Q: A tryptophan sits on one strand of this site, on a bacterial HicB family antitoxin of a type II toxin-antitoxin system.

The target is: MNQYVVLFEINEQGHFGAWVPDLPGCISFGDTIEEAKRNIKEAIELHIEGLKAENLPVPGPTTHSGVLSVAV

The starting nanobody, numbered sequentially along its chain, is: QVQLQESGGGLVQPGGSLRLSCSASGSTSNIILMGWYRQALGKQRELVANINLYGATYYIDSVKGRFTISRDNAKNMVYLQMNSLKPEDTAVYFCNAGVDLGGYGYPTEEYWGQGTQVTVSS

Here is the predicted structure of the unmutated complex.
């Protein structure tokens, strides 16, 4: 079981974009964060299947993430 | 550079169908996301649908079940099949391509077509 870091961004219209830095081009969207999480999980599965179908290596997860508080 | 050209717009009655096409040319190997946006008169441009490199799709709620985005990677084409069209679907539809030049996994550049008019009226 691989664990990939997923990043989320909300646009001006309130849609959540999601992407996976370790799987370039693995992108999905949702109207809520929960929908975007479900959709990116499905997109990861499609992405891995696509790599295998092309006989390409599946990148392992190498990205780490953290949240820091700074005074501004 | 990526050039996008839309086709397939037109005038149609409510309940009708149209199929939009978008041809991508130029430096297409770094395209990771393609999609359709629309802009009705006096409104902001809004996302309609997109499709990623391996076929994952997203649709806004107002078009779910009526519109289908698809792609043909061999031809560098993306399509929007629009069924059960309504007057509120009237807009200029733009093809969009997201390109990842830096390898970040997210589009760092965007390219737009000139747009194609879709008019739904009786």
């Amino acid at each position: 079981m691989n664990q990939y870091v997923v990043l989320f961004e909300i646009n001006e219209q309130g849609h959540f974009g999601a992407w996976v830095p370790d799987l370039p081009g693995c992108i999905s969207f949702g109207d809520t964060i929960e929908e975007a999480k479900r959709n990116i999980k499905e997109a990861i599965e499609l992405h891995i299947e696509g790599l295998k179908a092309e006989n390409l290596p599946v990148p392992g997860p190498t990205t780490h993430s953290g949240v820091l508080s700074v005074a501004v | 550079q990526v050039q996008l050209q839309e086709s397939g717009g037109g005038l149609v009655q409510p309940g009708g169908s149209l199929r939009l096409s978008c041809s991508a040319s130029g430096s297409t190997s770094n395209i990771i996301l393609m999609g359709w946006y629309r802009q009705a008169l006096g409104k902001q441009r809004e996302l309609v649908a997109n499709i990623n490199l391996y076929g994952a799709t997203y649709y806004i709620d107002s078009v779910k079940g009526r519109f289908t985005i698809s792609r043909d990677n061999a031809k560098n084409m993306v399509y929007l099949q629009m069924n059960s069209l309504k007057p509120e679907d009237t807009a200029v539809y733009f093809c969009n391509a997201g390109v990842d030049l830096g390898g970040y996994g997210y589009p760092t550049e965007e390219y737009w077509g000139q747009g194609t008019q879709v008019t739904v009226s009786s």

How is binding judged?

A: All structures and outcomes are computed from predicted complexes, not measured. Each variant is compared with the reference, the best design so far.

Q: Binder Y58, in CDR2, hydrogen-bonds to target H15 and D31 and rests on F29 and G30. Does Y to I at position 58 raise, lower or preserve predicted binding?

A: It lowers it sharply, leaving no reliable pose. Branched isoleucine probably cannot cover that strand as a flat ring does.

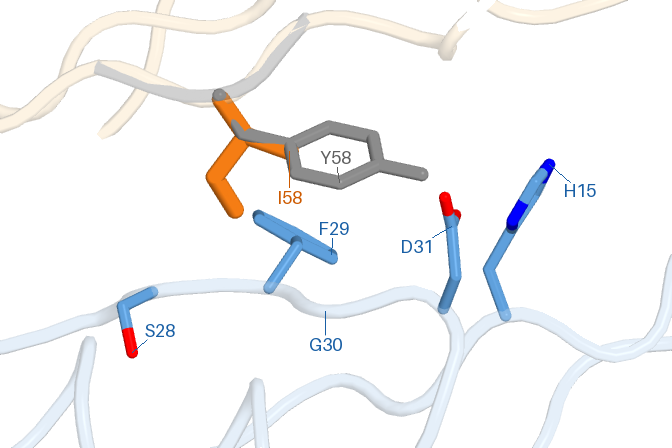
Y to I at position 58 near target H15, F29 and D31, on the earlier pose, with old side chain gray, new orange and target blue. In every panel, a dashed line is a polar contact in that particular model; a bond that most other predictions lack is treated as absent in the text.

Q: Binder L33 touches target I27 and F29, A56 touches A43, and Y106 touches W19. Would L to V at position 33, A to W at 56 and Y to L at 106 strengthen binding?

A: No, predicted binding weakens greatly, with no dependable pose. Tryptophan may crowd the target's helix, though no mutation is isolated.

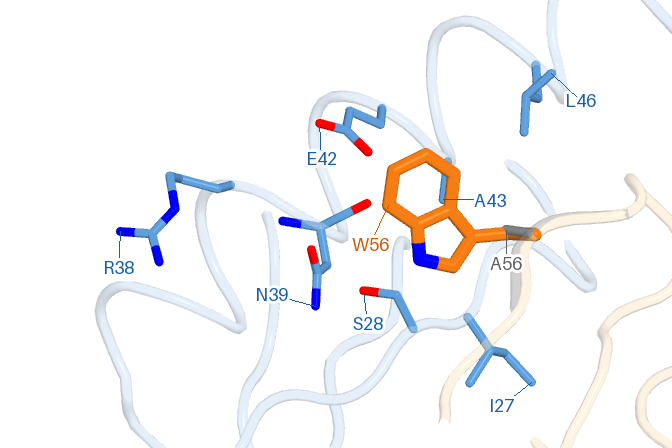
A to W at position 56 near target A43 and L46, on the earlier pose.

Q: In CDR1, I32 lies against target G25 and I27. Does I to F at position 32 make the binder stickier?

A: No, far less sticky in the prediction, and its placement becomes uncertain. The ring is probably too bulky here.

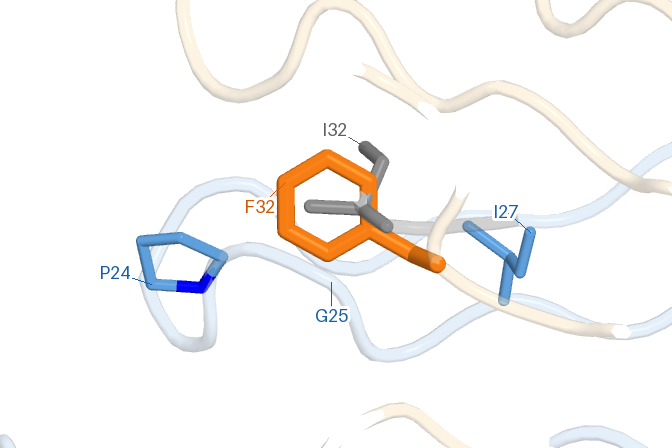
I to F at position 32 near target G25 and I27.

Q: Binder Y54 lies along target H47, G50, L51 and E54, hydrogen-bonding to the last; G55 grazes L46, and Y58 covers F29. Should Y to D at position 54, G to L at 55 and Y to N at 58 bind worse?

A: Yes, far worse by prediction, without a credible pose. Losing both rings plausibly removes too much packing.

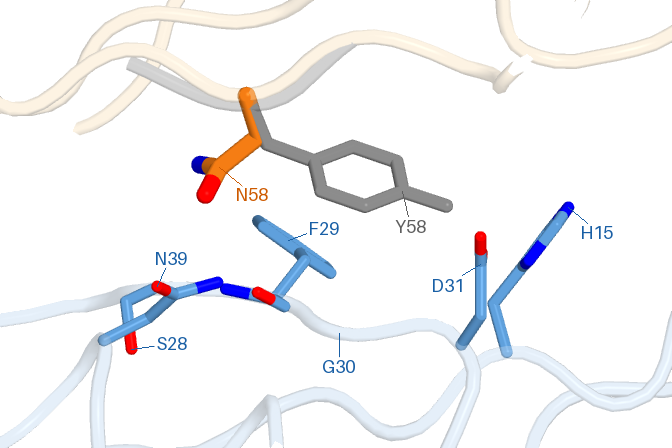
Y to N at position 58 near target H15 and F29, on the earlier pose.

Q: Binder N52 hydrogen-bonds to target I27's backbone, and Y58 to H15 and D31. With N to A at position 52 and Y to F at 58, is affinity gained or lost?

A: Predicted affinity is gained, making this the reference. A52 packs against target I27, and F58 against H15, F29 and G30. Binder L53 now meets target G25, and L47 makes a backbone hydrogen bond with Q13. Closer nonpolar packing may outweigh the lost bonds, but the credit cannot be divided.

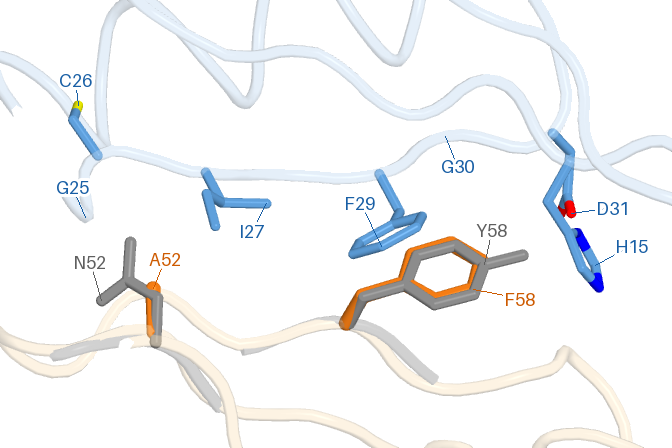
N to A at position 52 and Y to F at 58 near target I27 and F29.

Q: In CDR3, Y106 leans on target W19. Would Y to K at position 106 loosen the binder's grip?

A: No, the modelled grip tightens, and this becomes the reference. K106 still touches target W19 and adds a salt bridge to E9. Lysine's greasy stem and charged tip seem to suit those neighbours.

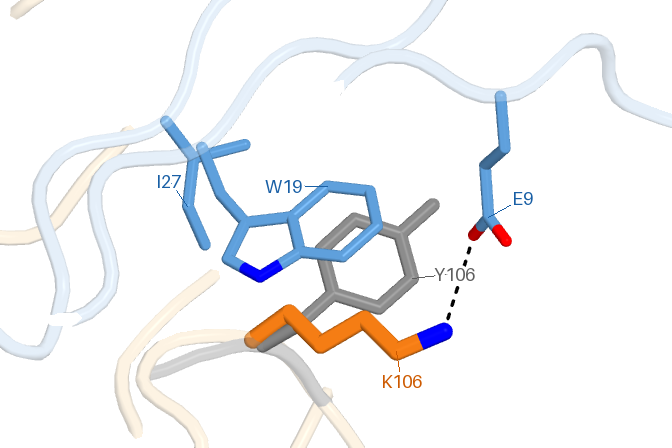
Y to K at position 106 near target E9 and W19.

Q: Binder L33 and F58 both contact target F29. What do L to P at position 33 and F to R at 58 do to binding?

A: They lower predicted binding greatly. The pose changes: P33 has no lasting contact, while R58 touches target L46 and pairs with E49. Losing two nonpolar contacts with the strand may explain the shift.

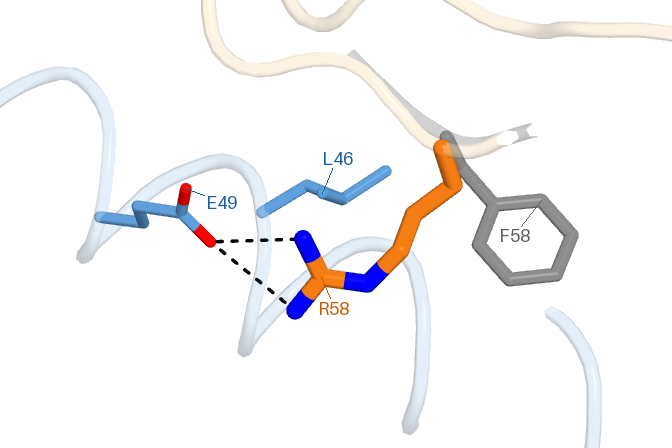
F to R at position 58 near target L46 and E49, with the old binder on the new pose.

Q: Binder Y104 brushes target W19 and P21, and G105 shares a backbone hydrogen bond with G25. Would Y to F at position 104 and G to S at 105 strengthen binding?

A: No, predicted binding stays about the same, so the reference stands. F104 grazes target W19, while S105 bonds to P21's backbone and touches P21 and P24. One hydrogen bond apparently replaces another.

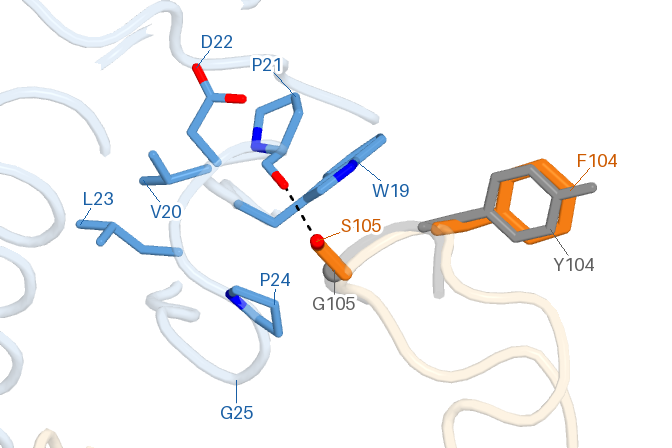
Y to F at position 104 and G to S at 105 near target W19, P21 and P24.

Q: Binder F58 covers target F29, K106 pairs with E9, and P107 touches I27. Is the variant with F to Y at position 58, K to P at 106 and P to I at 107 stickier?

A: No, it is predicted to be less sticky. Y58 regains its hydrogen bonds, P106 touches target W19 and I107 touches I27. However, the salt bridge disappears, as do the contacts of binder L33 and A52 with I27 and L53 with G25. Any of these losses could contribute.

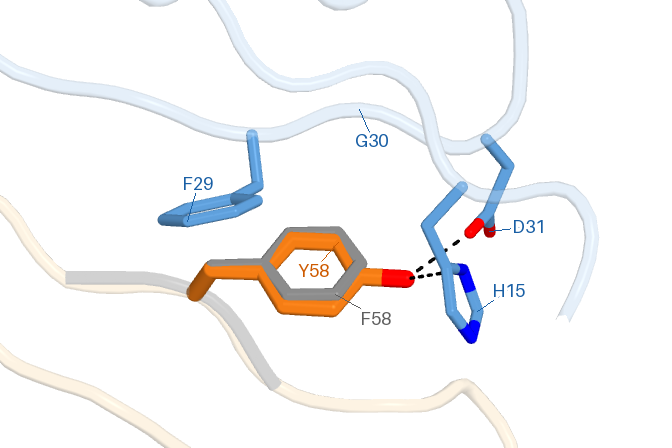
F to Y at position 58 near target H15, F29 and D31.

Q: Binder L33 spans target I27 and F29. Should L to Y at position 33 bind worse?

A: Yes, it is computed to be far worse. Y33 reaches the same residues, but binder I32 and P107 lose target I27. The larger ring probably pushes its neighbours away.

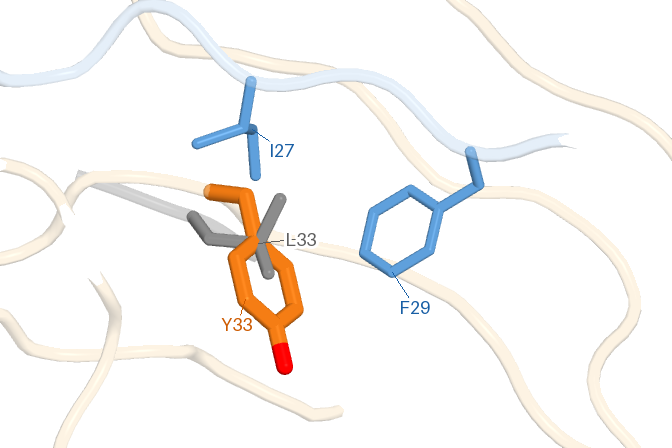
L to Y at position 33 near target I27 and F29.

Q: Binder G55 skims target L46, and K106 contacts E9 and W19. Do G to E at position 55 and K to L at 106 gain or lose affinity?

A: They lose much predicted affinity. E55 finds no steady partner, and binder L47 loses its bond to target Q13. L106 keeps W19 but cannot form the salt bridge. Losing glycine's flexibility may also matter.

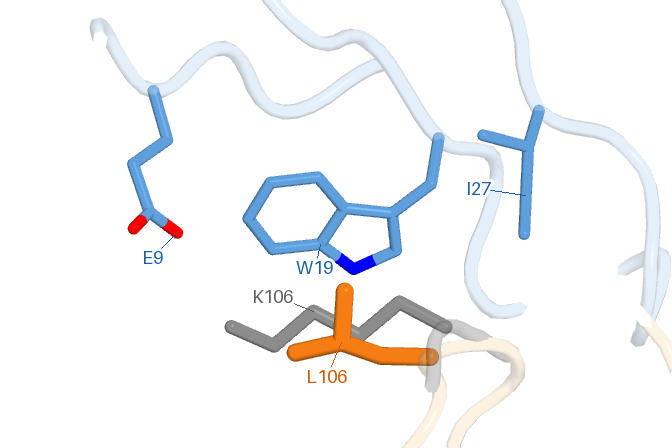
K to L at position 106 near target E9 and W19.

Q: Binder L53 touches target G25, F58 covers F29, and P107 meets I27. Would L to E at position 53, F to H at 58 and P to F at 107 loosen the grip?

A: Yes, the predicted grip loosens greatly, and no pose is trustworthy. Added polarity at two packing positions is one possible cause.

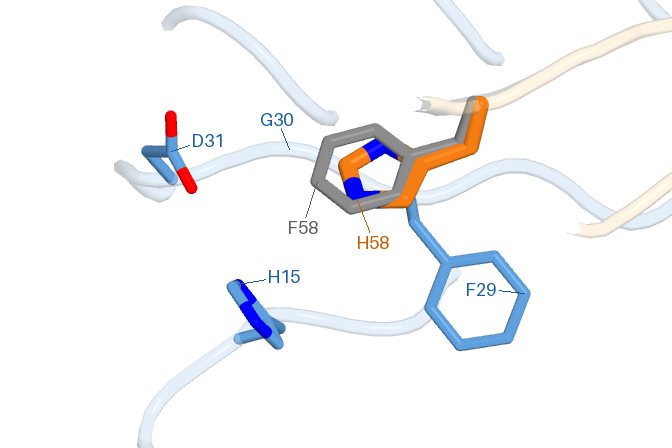
F to H at position 58 near target H15 and F29, on the earlier pose.

Q: Binder I32 still contacts target G25 and I27. How does I to V at position 32 affect binding?

A: It roughly preserves predicted binding, and the reference is unchanged. V32 keeps both contacts, and binder F58 adds target D31. Isoleucine's extra carbon seems dispensable.

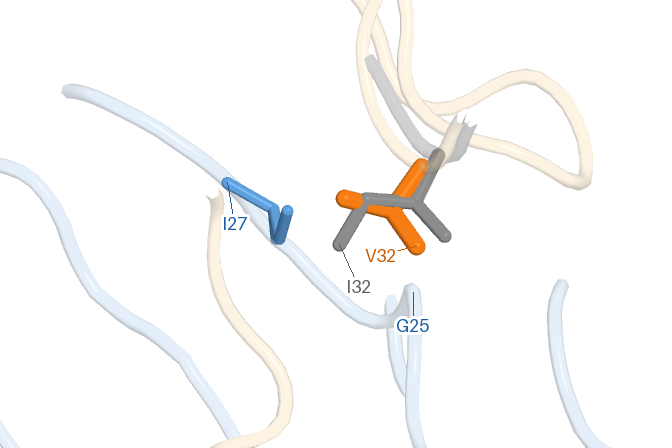
I to V at position 32 near target G25 and I27.

Q: Binder L53 rests on target G25, while Y104 only skirts W19 and P21. Would L to I at position 53 and Y to G at 104 strengthen binding?

A: No, modelled binding weakens severely, with no convincing pose. Branching near the backbone might fit poorly, or glycine might slacken CDR3.

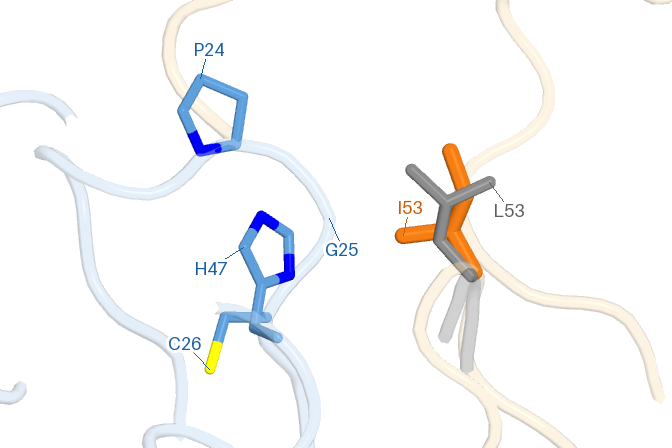
L to I at position 53 near target G25 and H47, on the earlier pose.

Q: Binder I32 touches target G25 and I27, T57 has no stable contact, and Y104 brushes W19 and P21. Do I to V at position 32, T to A at 57 and Y to I at 104 make it stickier?

A: Yes, stickier by prediction, and all three enter the reference. Their contacts are unchanged, though binder K106 now also packs against target E9. Valine alone was neutral, so the other mutations probably contribute, but the contacts hardly explain how.

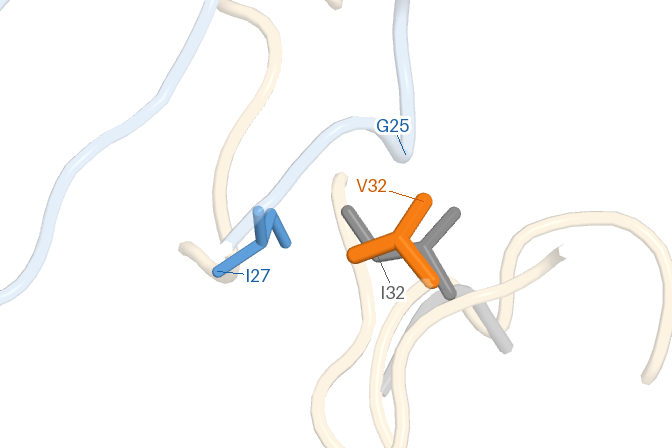
I to V at position 32 near target G25 and I27.

Q: Binder Y54 lies along the target's helix from H47 to E54, and F58 covers F29. Should Y to I at position 54 with F to Y at 58 bind worse?

A: Yes, far worse in the prediction. I54 keeps only target H47 and L51. Y58 bonds to H15 and D31 again, apparently without offsetting the reduced helix coverage.

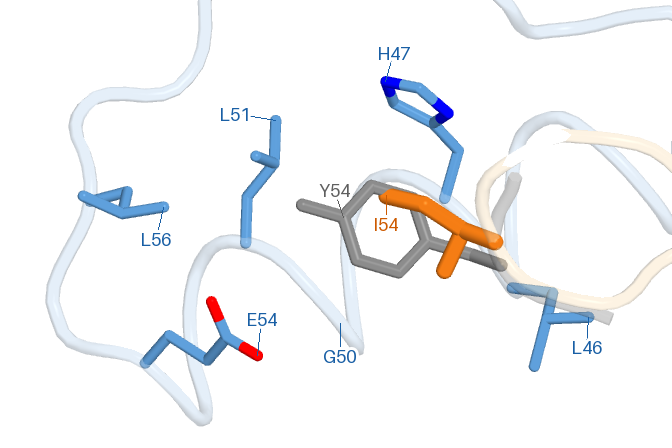
Y to I at position 54 near target H47, L51 and E54.

Q: Binder Y54 both packs along that helix and hydrogen-bonds to target E54. Does Y to L at position 54 gain or lose affinity?

A: It loses predicted affinity. L54 retains target H47, G50 and L51 but misses E54, and binder L47 loses Q13. Tyrosine's reach and hydroxyl probably both help.

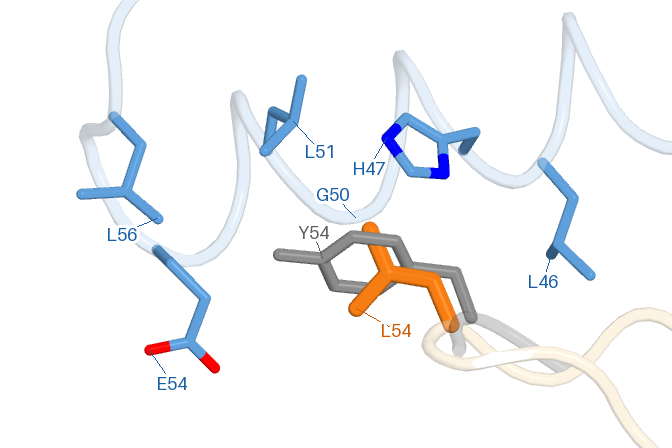
Y to L at position 54 near target H47, G50 and E54.

Q: Binder N50 and F58 touch target F29, and L53 touches G25. Would N to W at position 50, L to E at 53 and F to L at 58 loosen the grip?

A: Yes, the computed grip loosens greatly, leaving the pose unresolved. Crowding, added charge or the lost ring could each be responsible.

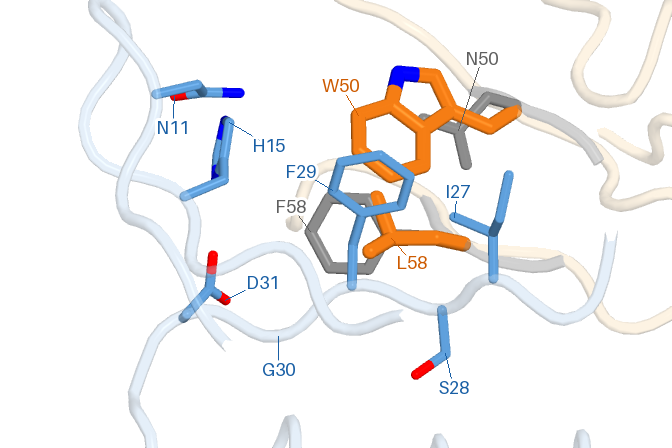
N to W at position 50 and F to L at 58 near target I27 and F29, on the earlier pose.

Q: Which design is best overall?

A: The one carrying V32, A52, A57, F58, I104 and K106. It has a confidently modelled interface and is predicted to bind far better than the start.

Its sequence is: QVQLQESGGGLVQPGGSLRLSCSASGSTSNIVLMGWYRQALGKQRELVANIALYGAAFYIDSVKGRFTISRDNAKNMVYLQMNSLKPEDTAVYFCNAGVDLGGIGKPTEEYWGQGTQVTVSS

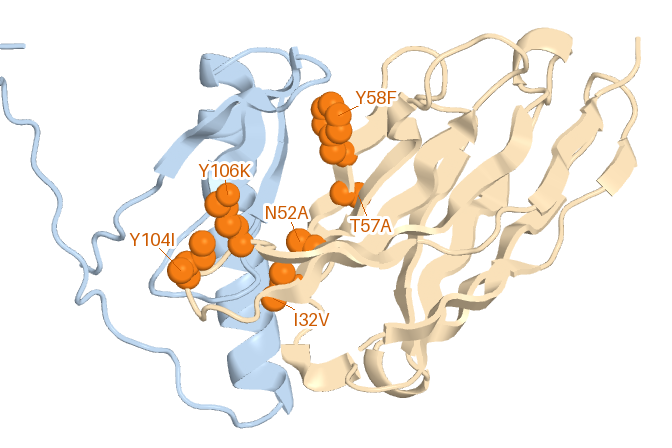
The final complex, target pale blue and binder pale orange, with mutated side chains as orange spheres.

Q: What does this target want from a binder?

A: The predictions favor compact nonpolar side chains around target G25, I27 and F29: valine or isoleucine at binder position 32, leucine at 33 and 53, and proline at 107. They favor a ring at 58, with phenylalanine and A52 supported as a pair. Tyrosine at 54 suits the target's helix, and lysine at 106 serves both target W19 and E9.

They disfavor rings at binder positions 32 and 33, and aliphatic replacements at 54 and 58. Bulk at 50 or 56 and acids at 53 to 55 also look risky, though those appear only alongside other mutations.